The target is RNA pyrophosphohydrolase from Eubacteriales.

Target sequence: MKKQTKFYNSPNAPKPNRPIHMGAVGIIRKNEKVLLERRTDSERWAFIGGGLKMEESLEECVQREIREETGLVVEDLKLLDVFSYPYRIAAYPDGNIVRIITAAYEVFVKDFKELKCSEESRELRFWSMSELSGLNIAETHQDILRFILEHSNG

Starting binder sequence: SDDEVVRDGDTVRPKSTPENLVARMRRLIAKIERARAEGEDSADLKKIFAYLALYDTLLPPPKPGEDPLESLKRQLAEVEAALAQ

Backbone model:
Amino acid sequence: MKKQTKFYNSPNAPKPNRPIHMGAVGIIRKNEKVLLERRTDSERWAFIGGGLKMEESLEECVQREIREETGLVVEDLKLLDVFSYPYRIAAYPDGNIVRIITAAYEVFVKDFKELKCSEESRELRFWSMSELSGLNIAETHQDILRFILEHSNG
Amino acid sequence: SDDEVVRDGDTVRPKSTPENLVARMRRLIAKIERARAEGEDSADLKKIFAYLALYDTLLPPPKPGEDPLESLKRQLAEVEAALAQ
């Protein structure tokens, strides 16, 4: 296997060598299950999302990323929280090491008929809340996972 | 669009066919070329490396020092040639 992106969320993370990266993720639910993707650049599952571009808001960012990665169209969204722990770090195969701040949104779509996998994703899957706690989630998303588990009244 | 994926219960995956591989490779190349023309190269290089790693078992690995975009274009040409036989 070629190099993969490595994720960290602890003080033992490597030192960033790039500007802070801002991004957004969407929490997309179907029948109390949460949609995650297994990305091509790692062996981790992750919430759907990506990096903020210069000409868009965070809300536009999460809508764009959801459309690009899943084909789904966002009807409405609500900010849940912003995750900014300093050791949320991604180390990319090209040698870039980036601290990541992530805004997480609850996302509402009308239906899942157009759900598809982008060229950047190995697969998409809906996971039950009980399955999520043991899942191999990207370390930079582990705090987001903990948030949704703690705010689930089940 | 549904022809490009396999749906299996809670899971959606891209179809594992040469035609779908070509389509996905072409879309990725187009994204990368657009990003480079706009001066946004770091995120797209990561996507190039991730794409090549994903298809490593179906295609030859990139050569050492090769520009990742040119590697992807070369590999696409090899898949297209195989399909045209």

All structures and binding outcomes described here are computed predictions rather than measurements.

## Step 1: D10V and K31R

Binder Asp10, in a loop, forms a salt bridge with target Lys33 and a backbone hydrogen bond with Phe126. Binder Lys31, in helix 1, pairs with target Glu119. With D10V and K31R, predicted binding is far weaker, and the starting design stays. The model cannot place the variant reliably. Valine gives up a charge pair and arginine alters the reach of another, so either could be responsible.

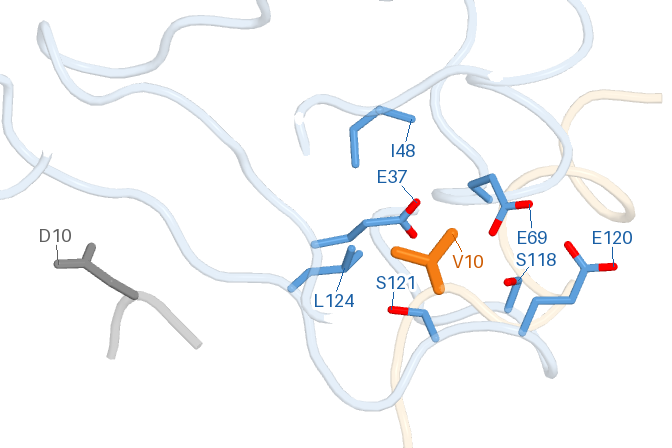
D10V laid onto the earlier pose near target Glu37, Glu120 and Leu124, with the old side chain gray, the new one orange and target residues blue. Only one of the repeated predictions is pictured each time, with dashes for its possible hydrogen bonds; the discussion ignores those that don't recur across predictions.

## Step 2: A53Q

Binder Ala53, in helix 2, only grazes target Lys2. A53Q leaves predicted binding essentially unchanged and is not kept. The glutamine finds no lasting partner, which probably explains why its extra length adds nothing in this pose.

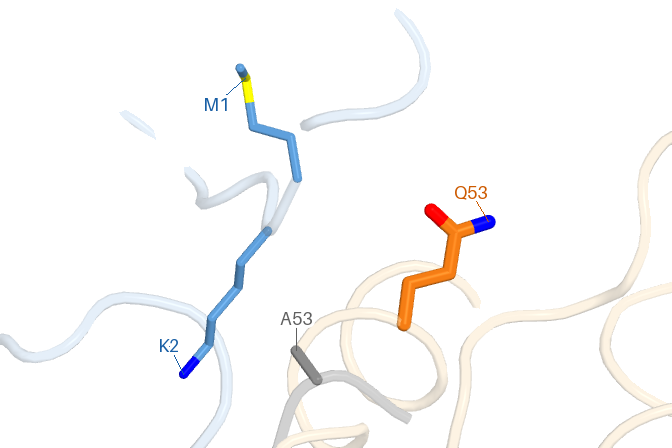
A53Q beside target Met1 and Lys2.

## Step 3: D10Y and R27H

D10Y replaces the binder aspartate paired with target Lys33, and R27H replaces a helix 1 arginine that brushes Glu119. The variant is far less likely to bind, by the model, and is discarded. No dependable pose emerges. Both changes remove a charge near an oppositely charged target residue, but their effects cannot be separated.

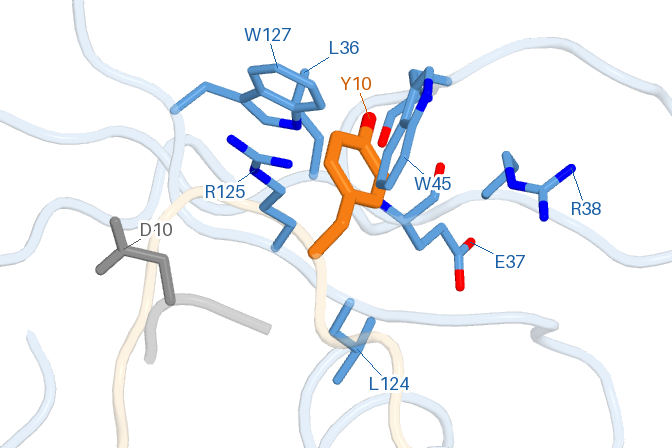
D10Y laid onto the earlier pose, among target Arg38, Trp45, Leu124 and Arg125.

## Step 4: V5Y and K46S

Binder Val5, in strand 1, rests against target Lys116, and binder Lys46, in helix 2, against Tyr92. Together, V5Y and K46S are predicted to stabilize the complex greatly, giving a new best design so far.

The binder shifts position. Its Tyr5 covers target Lys116 and Cys117, while its Ser46 keeps the Tyr92 contact and hydrogen-bonds to Asp94 and Asn96. Binder residues 42 to 44 also gain contacts. The ring plausibly adds contact surface while the small serine lets helix 2 settle closer, though neither change can take the credit alone.

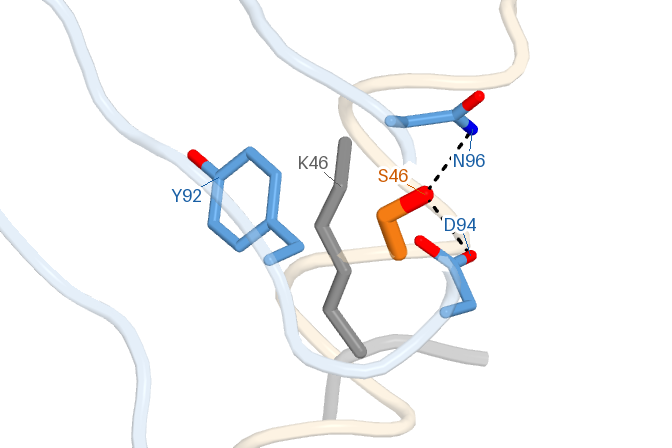
K46S with target Tyr92, Asp94 and Asn96.

## Step 5: V12A and P14M

In binder strand 2, Val12 lies against target Leu115 and Lys116 and pairs its backbone with Leu124, while Pro14 touches Cys117. The variant with V12A and P14M is expected to be a much weaker binder and is dropped. Its placement is uncertain. Losing valine's branched, strand-favoring side chain or proline's rigidity could loosen the strand pairing.

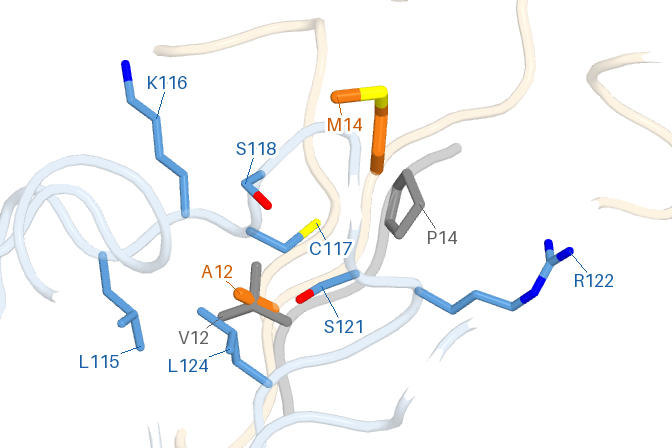
V12A and P14M near target Leu115, Lys116, Cys117 and Leu124.

## Step 6: K47L and A53Q

In the best design so far, binder Lys47 contacts target Tyr92 and binder Ala53 contacts Lys2. With K47L and A53Q, the design is predicted to bind worse, so neither change is retained. The pose moves, bringing Leu47 against target Glu120 and leaving Gln53 just within reach of Lys3. Binder residues 42 to 44 lose their recently gained contacts, which may account for the decline.

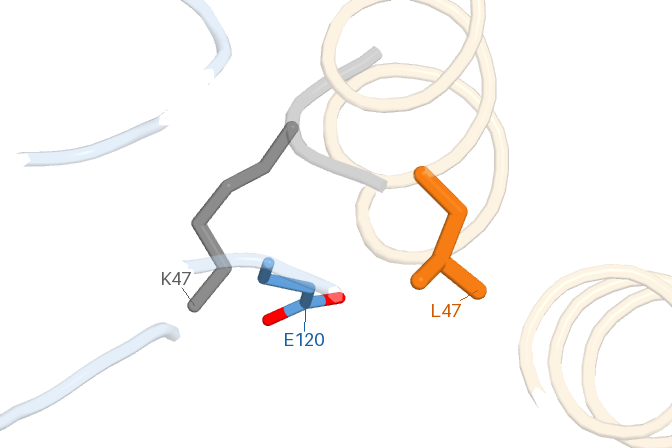
K47L near target Glu120, with the old binder laid onto the new pose.

## Step 7: D41E and L52Q

Binder Asp41, in the loop before helix 2, skims target His21, and binder Leu52 has no regular partner on the target. Predicted binding is stronger with D41E and L52Q, and this becomes the best design so far.

Binder Glu41 forms a salt bridge with target Arg18, probably helped by its added length, while Gln52 makes no lasting contact. Binder Tyr5 also gains a hydrogen bond to the backbone of target Cys117. The benefit belongs to the two changes jointly.

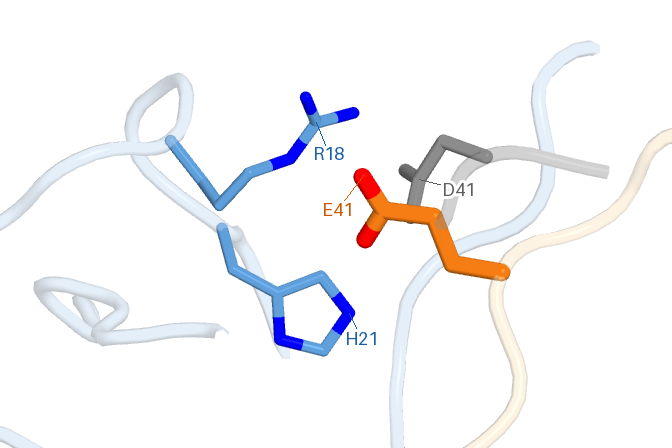
D41E with target Arg18 and His21.

## Step 8: R27K and K47L

Binder Arg27 now forms a salt bridge with target Glu119. Binder Lys47 forms one with Glu120 but also lies near the like-charged Arg39. R27K and K47L make no appreciable difference to predicted binding and are set aside. Both salt bridges disappear, although Lys27 still touches target Glu119 and Leu47 meets target Asp41 and Glu120. Relief of the repulsion from Arg39 may offset the losses.

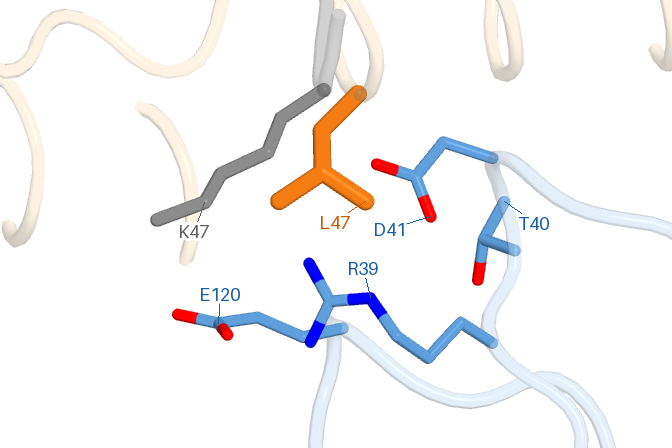
K47L among target Arg39, Thr40, Asp41 and Glu120.

## Step 9: K31M and E40S

Binder Lys31 bridges target Glu68 and Glu120, while the binder's loop residue Glu40 lightly contacts target Lys53. K31M with E40S is predicted to destabilize the complex severely, and the pair is rejected. The model finds no convincing arrangement. An uncharged methionine in this acidic patch is a likely cause, although E40S may contribute.

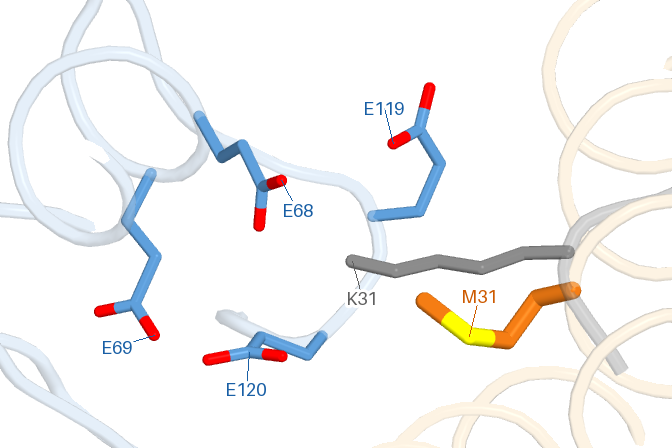
K31M near target Glu68, Glu69, Glu119 and Glu120.

## Step 10: Y5V and R7P

Binder Tyr5 lies over target Lys116 and Cys117, and binder Arg7 hydrogen-bonds to the backbone of Leu115. With Y5V and R7P, the design is predicted to bind far worse and goes no further. Neither new residue holds a contact, though binder Asp3 now meets target Lys116 and Cys117. Both side-chain hydrogen bonds are gone, and proline may also distort strand 1.

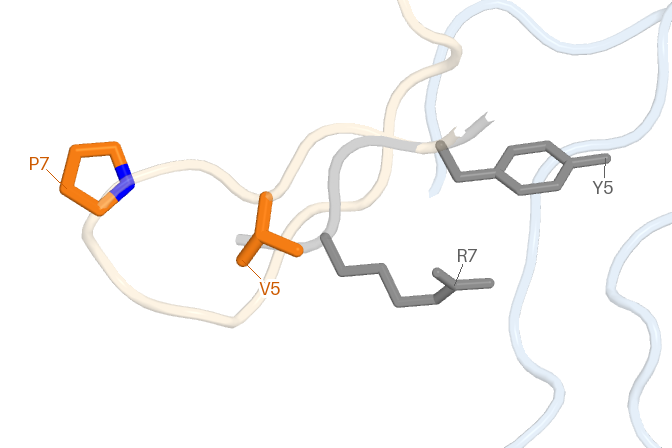
Y5V and R7P, with the old binder laid onto the new pose and no target residue close enough to draw.

## Step 11: Q52M

Binder Gln52, in helix 2, has no persistent target contact. Q52M makes the design less likely to bind, by the model, so glutamine stays. Methionine finds no partner either, yet the pose shifts and binder Tyr5 loses its hydrogen bond to target Cys117. Direct contacts at position 52 do not explain this. Since glutamine also replaced leucine in step 7, a polar residue may suit the site indirectly.

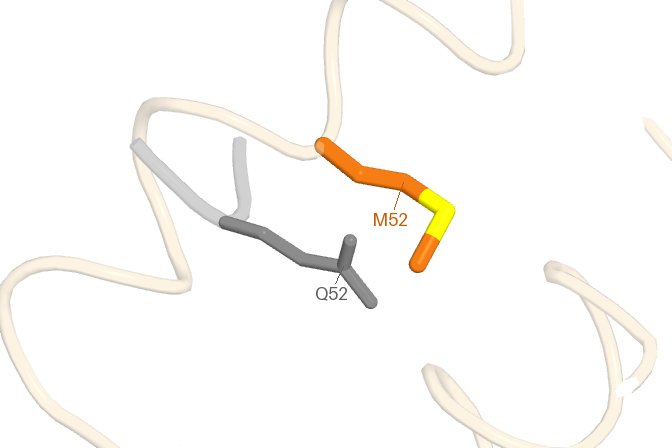
Q52M, with the old binder laid onto the new pose and no target residue near enough to show.

## Step 12: D10Y and S46K

Binder Asp10 still pairs with target Lys33, and binder Ser46 now hydrogen-bonds to target Thr5 and Asp41 and touches Pro93. Predicted binding is much weaker after D10Y and S46K, and both are abandoned.

Tyr10 keeps the backbone bond to target Phe126, touches Lys30 and Lys33 and hydrogen-bonds to Asn31, but cannot form the salt bridge. Binder Lys46 loses all the serine's contacts, perhaps because it is too long for that space. Either loss could drive the result.

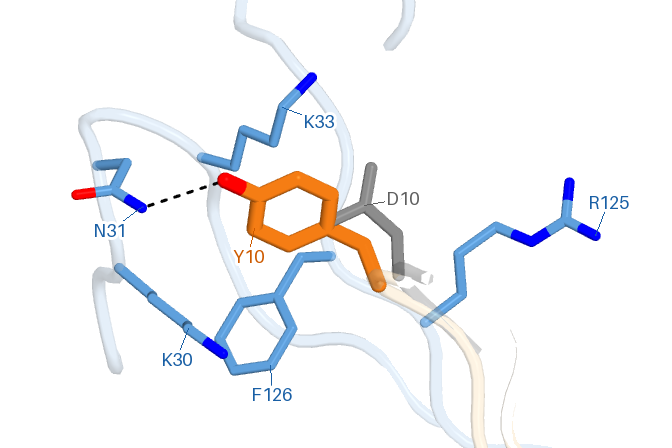
D10Y with target Lys30, Asn31, Lys33 and Phe126.

## Step 13: R7M

R7M replaces only the binder arginine that hydrogen-bonds to the backbone of target Leu115. The variant is expected to be a far weaker binder, and Arg7 is retained. Methionine just brushes Leu115. It has length but no hydrogen-bond donor in its side chain, suggesting that arginine's polar tip is what matters.

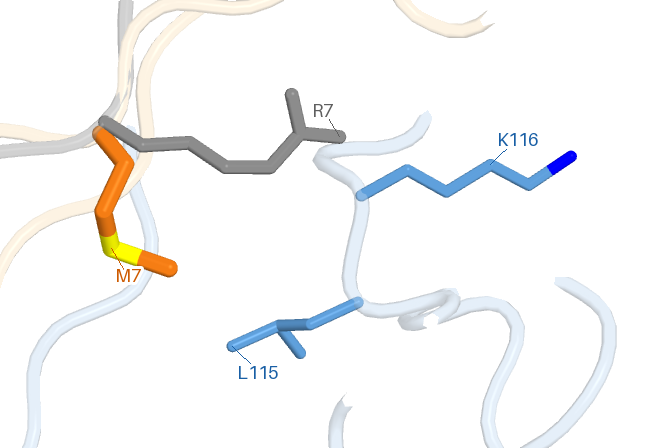
R7M beside target Leu115 and Lys116.

## Step 14: Y5T

Binder Tyr5 spans target Lys116 and Cys117 and hydrogen-bonds to the Cys117 backbone. Y5T is predicted to destabilize the complex markedly and is not adopted. Threonine touches only Lys116, as the starting valine did. It has a hydroxyl but is apparently too short to reach Cys117, which points to the value of tyrosine's size and reach.

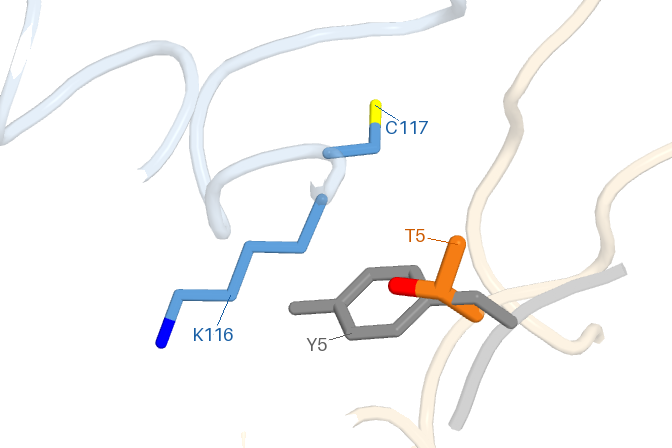
Y5T with target Lys116 and Cys117.

## Step 15: A53Q

Binder Ala53 has no stable target contact in the best design so far. With A53Q, the design is predicted to bind better, and the change is carried forward. Gln53 hydrogen-bonds to the backbone of target Lys3, although a few contacts elsewhere lapse. This bond was absent in steps 2 and 6, so the intervening changes have probably positioned helix 2 to allow it.

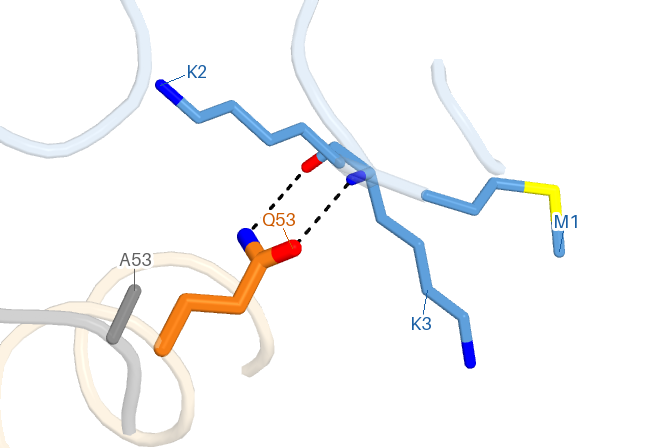
A53Q near target Met1, Lys2 and Lys3.

## Step 16: R27P and F49L

Binder Arg27 pairs with target Glu119, and binder Phe49, in helix 2, sits against target Lys3 and Pro93. R27P with F49L is much less likely to bind, by the model, and is discarded. Pro27 hardly reaches Glu119, Leu49 has no lasting contact, and binder Lys31 loses its salt bridge to target Glu68. Proline may disrupt helix 1, while leucine may be too small to replace the ring.

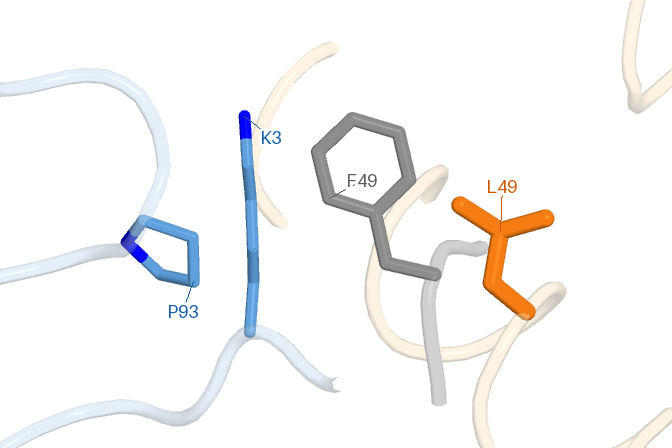
F49L beside target Lys3 and Pro93.

## Step 17: D44N

Binder Asp44, early in helix 2, holds no regular target contact. Predicted binding is about the same with D44N, so aspartate remains. Asparagine also lacks a partner, and binder Ser42 gains contacts with target Tyr92, Asp94 and Asn96 as neighboring contacts fade. The charge at position 44 appears to matter little.

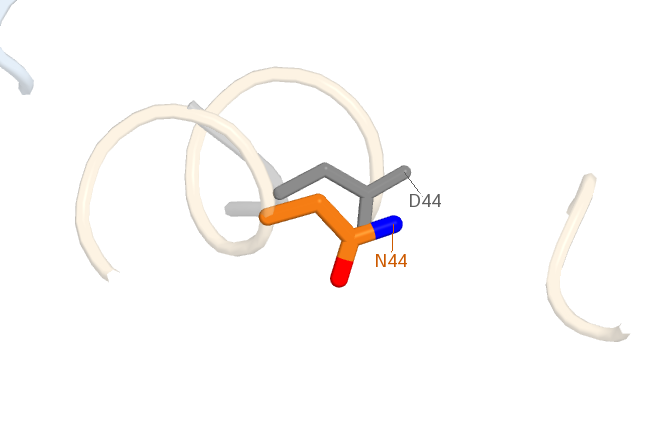
D44N, with no target residue close enough to draw.

## Step 18: L45R

Binder Leu45, in helix 2, leans against target Asp94. The L45R variant is expected to bind about equally well and is not taken up. Arginine keeps the contact but forms no salt bridge, so an opposite charge nearby seems insufficient without suitable geometry.

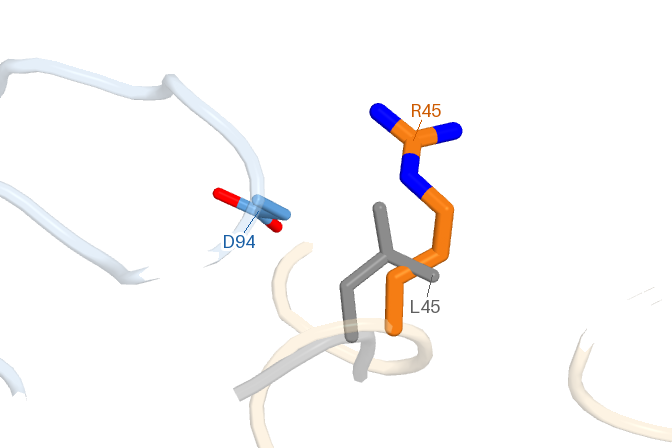
L45R next to target Asp94.

## Step 19: K47L and Y51F

Binder Lys47 pairs with target Glu120 near Arg39. Binder Tyr51, also in helix 2, touches target Thr40 and Glu119 and hydrogen-bonds to the Glu119 backbone. K47L and Y51F weaken predicted binding and are not kept.

Leu47 touches target Glu120 without a salt bridge, and Phe51 makes only glancing contact with Glu119. Because K47L was tolerated alongside R27K, the missing tyrosine hydroxyl is the likelier cause, though it is not tested alone.

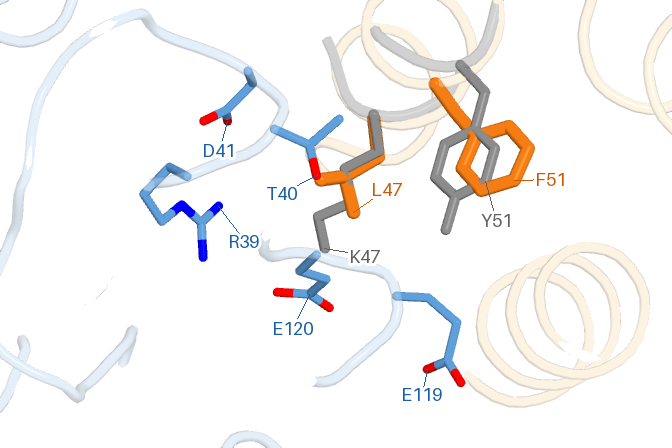
K47L and Y51F among target Arg39, Thr40, Glu119 and Glu120.

## The final design

The best design overall comes from step 15 and carries V5Y, D41E, K46S, L52Q and A53Q. It is predicted to bind far better than the starting design, with a confidently modelled interface.

Final binder sequence: SDDEYVRDGDTVRPKSTPENLVARMRRLIAKIERARAEGEESADLSKIFAYQQLYDTLLPPPKPGEDPLESLKRQLAEVEAALAQ

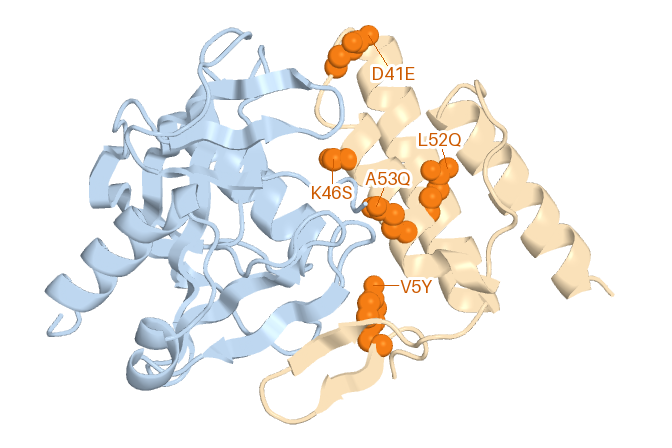
The final complex, with the target pale blue, the binder pale orange and side chains that differ from the start as orange spheres.

## What the target wants

The predictions favor a binder that grips target residues 115 to 126. The clearest evidence, from single changes, supports a long aromatic hydrogen-bond donor at binder position 5, reaching target Cys117, and arginine at position 7 for the Leu115 backbone. Binder Asp10 and Val12 supply backbone pairing with target Phe126 and Leu124, with Pro14 against Cys117. Aspartate at position 10 also complements target Lys33, although these last three positions were changed only in combinations.

Helix 1 presents positive side chains to an acidic patch, with binder Arg24 and Arg27 at target Glu119 and binder Lys31 between Glu68 and Glu120. On helix 2, the predictions favor a small polar Ser46, aromatic Phe49 and Tyr51, and Gln53 reaching the backbone of target Lys3. Binder Glu41 and Gln52 arrived together, and neither holds a steady contact in the final model, though glutamine fares better than methionine at position 52.

Binder positions 44 and 45 tolerate the changes tried. The modelled results argue against shortening Tyr5 or removing the polar tip of Arg7 and, less directly, against neutralizing Asp10 or Lys31, lengthening Ser46, or placing proline within strand 1 or helix 1.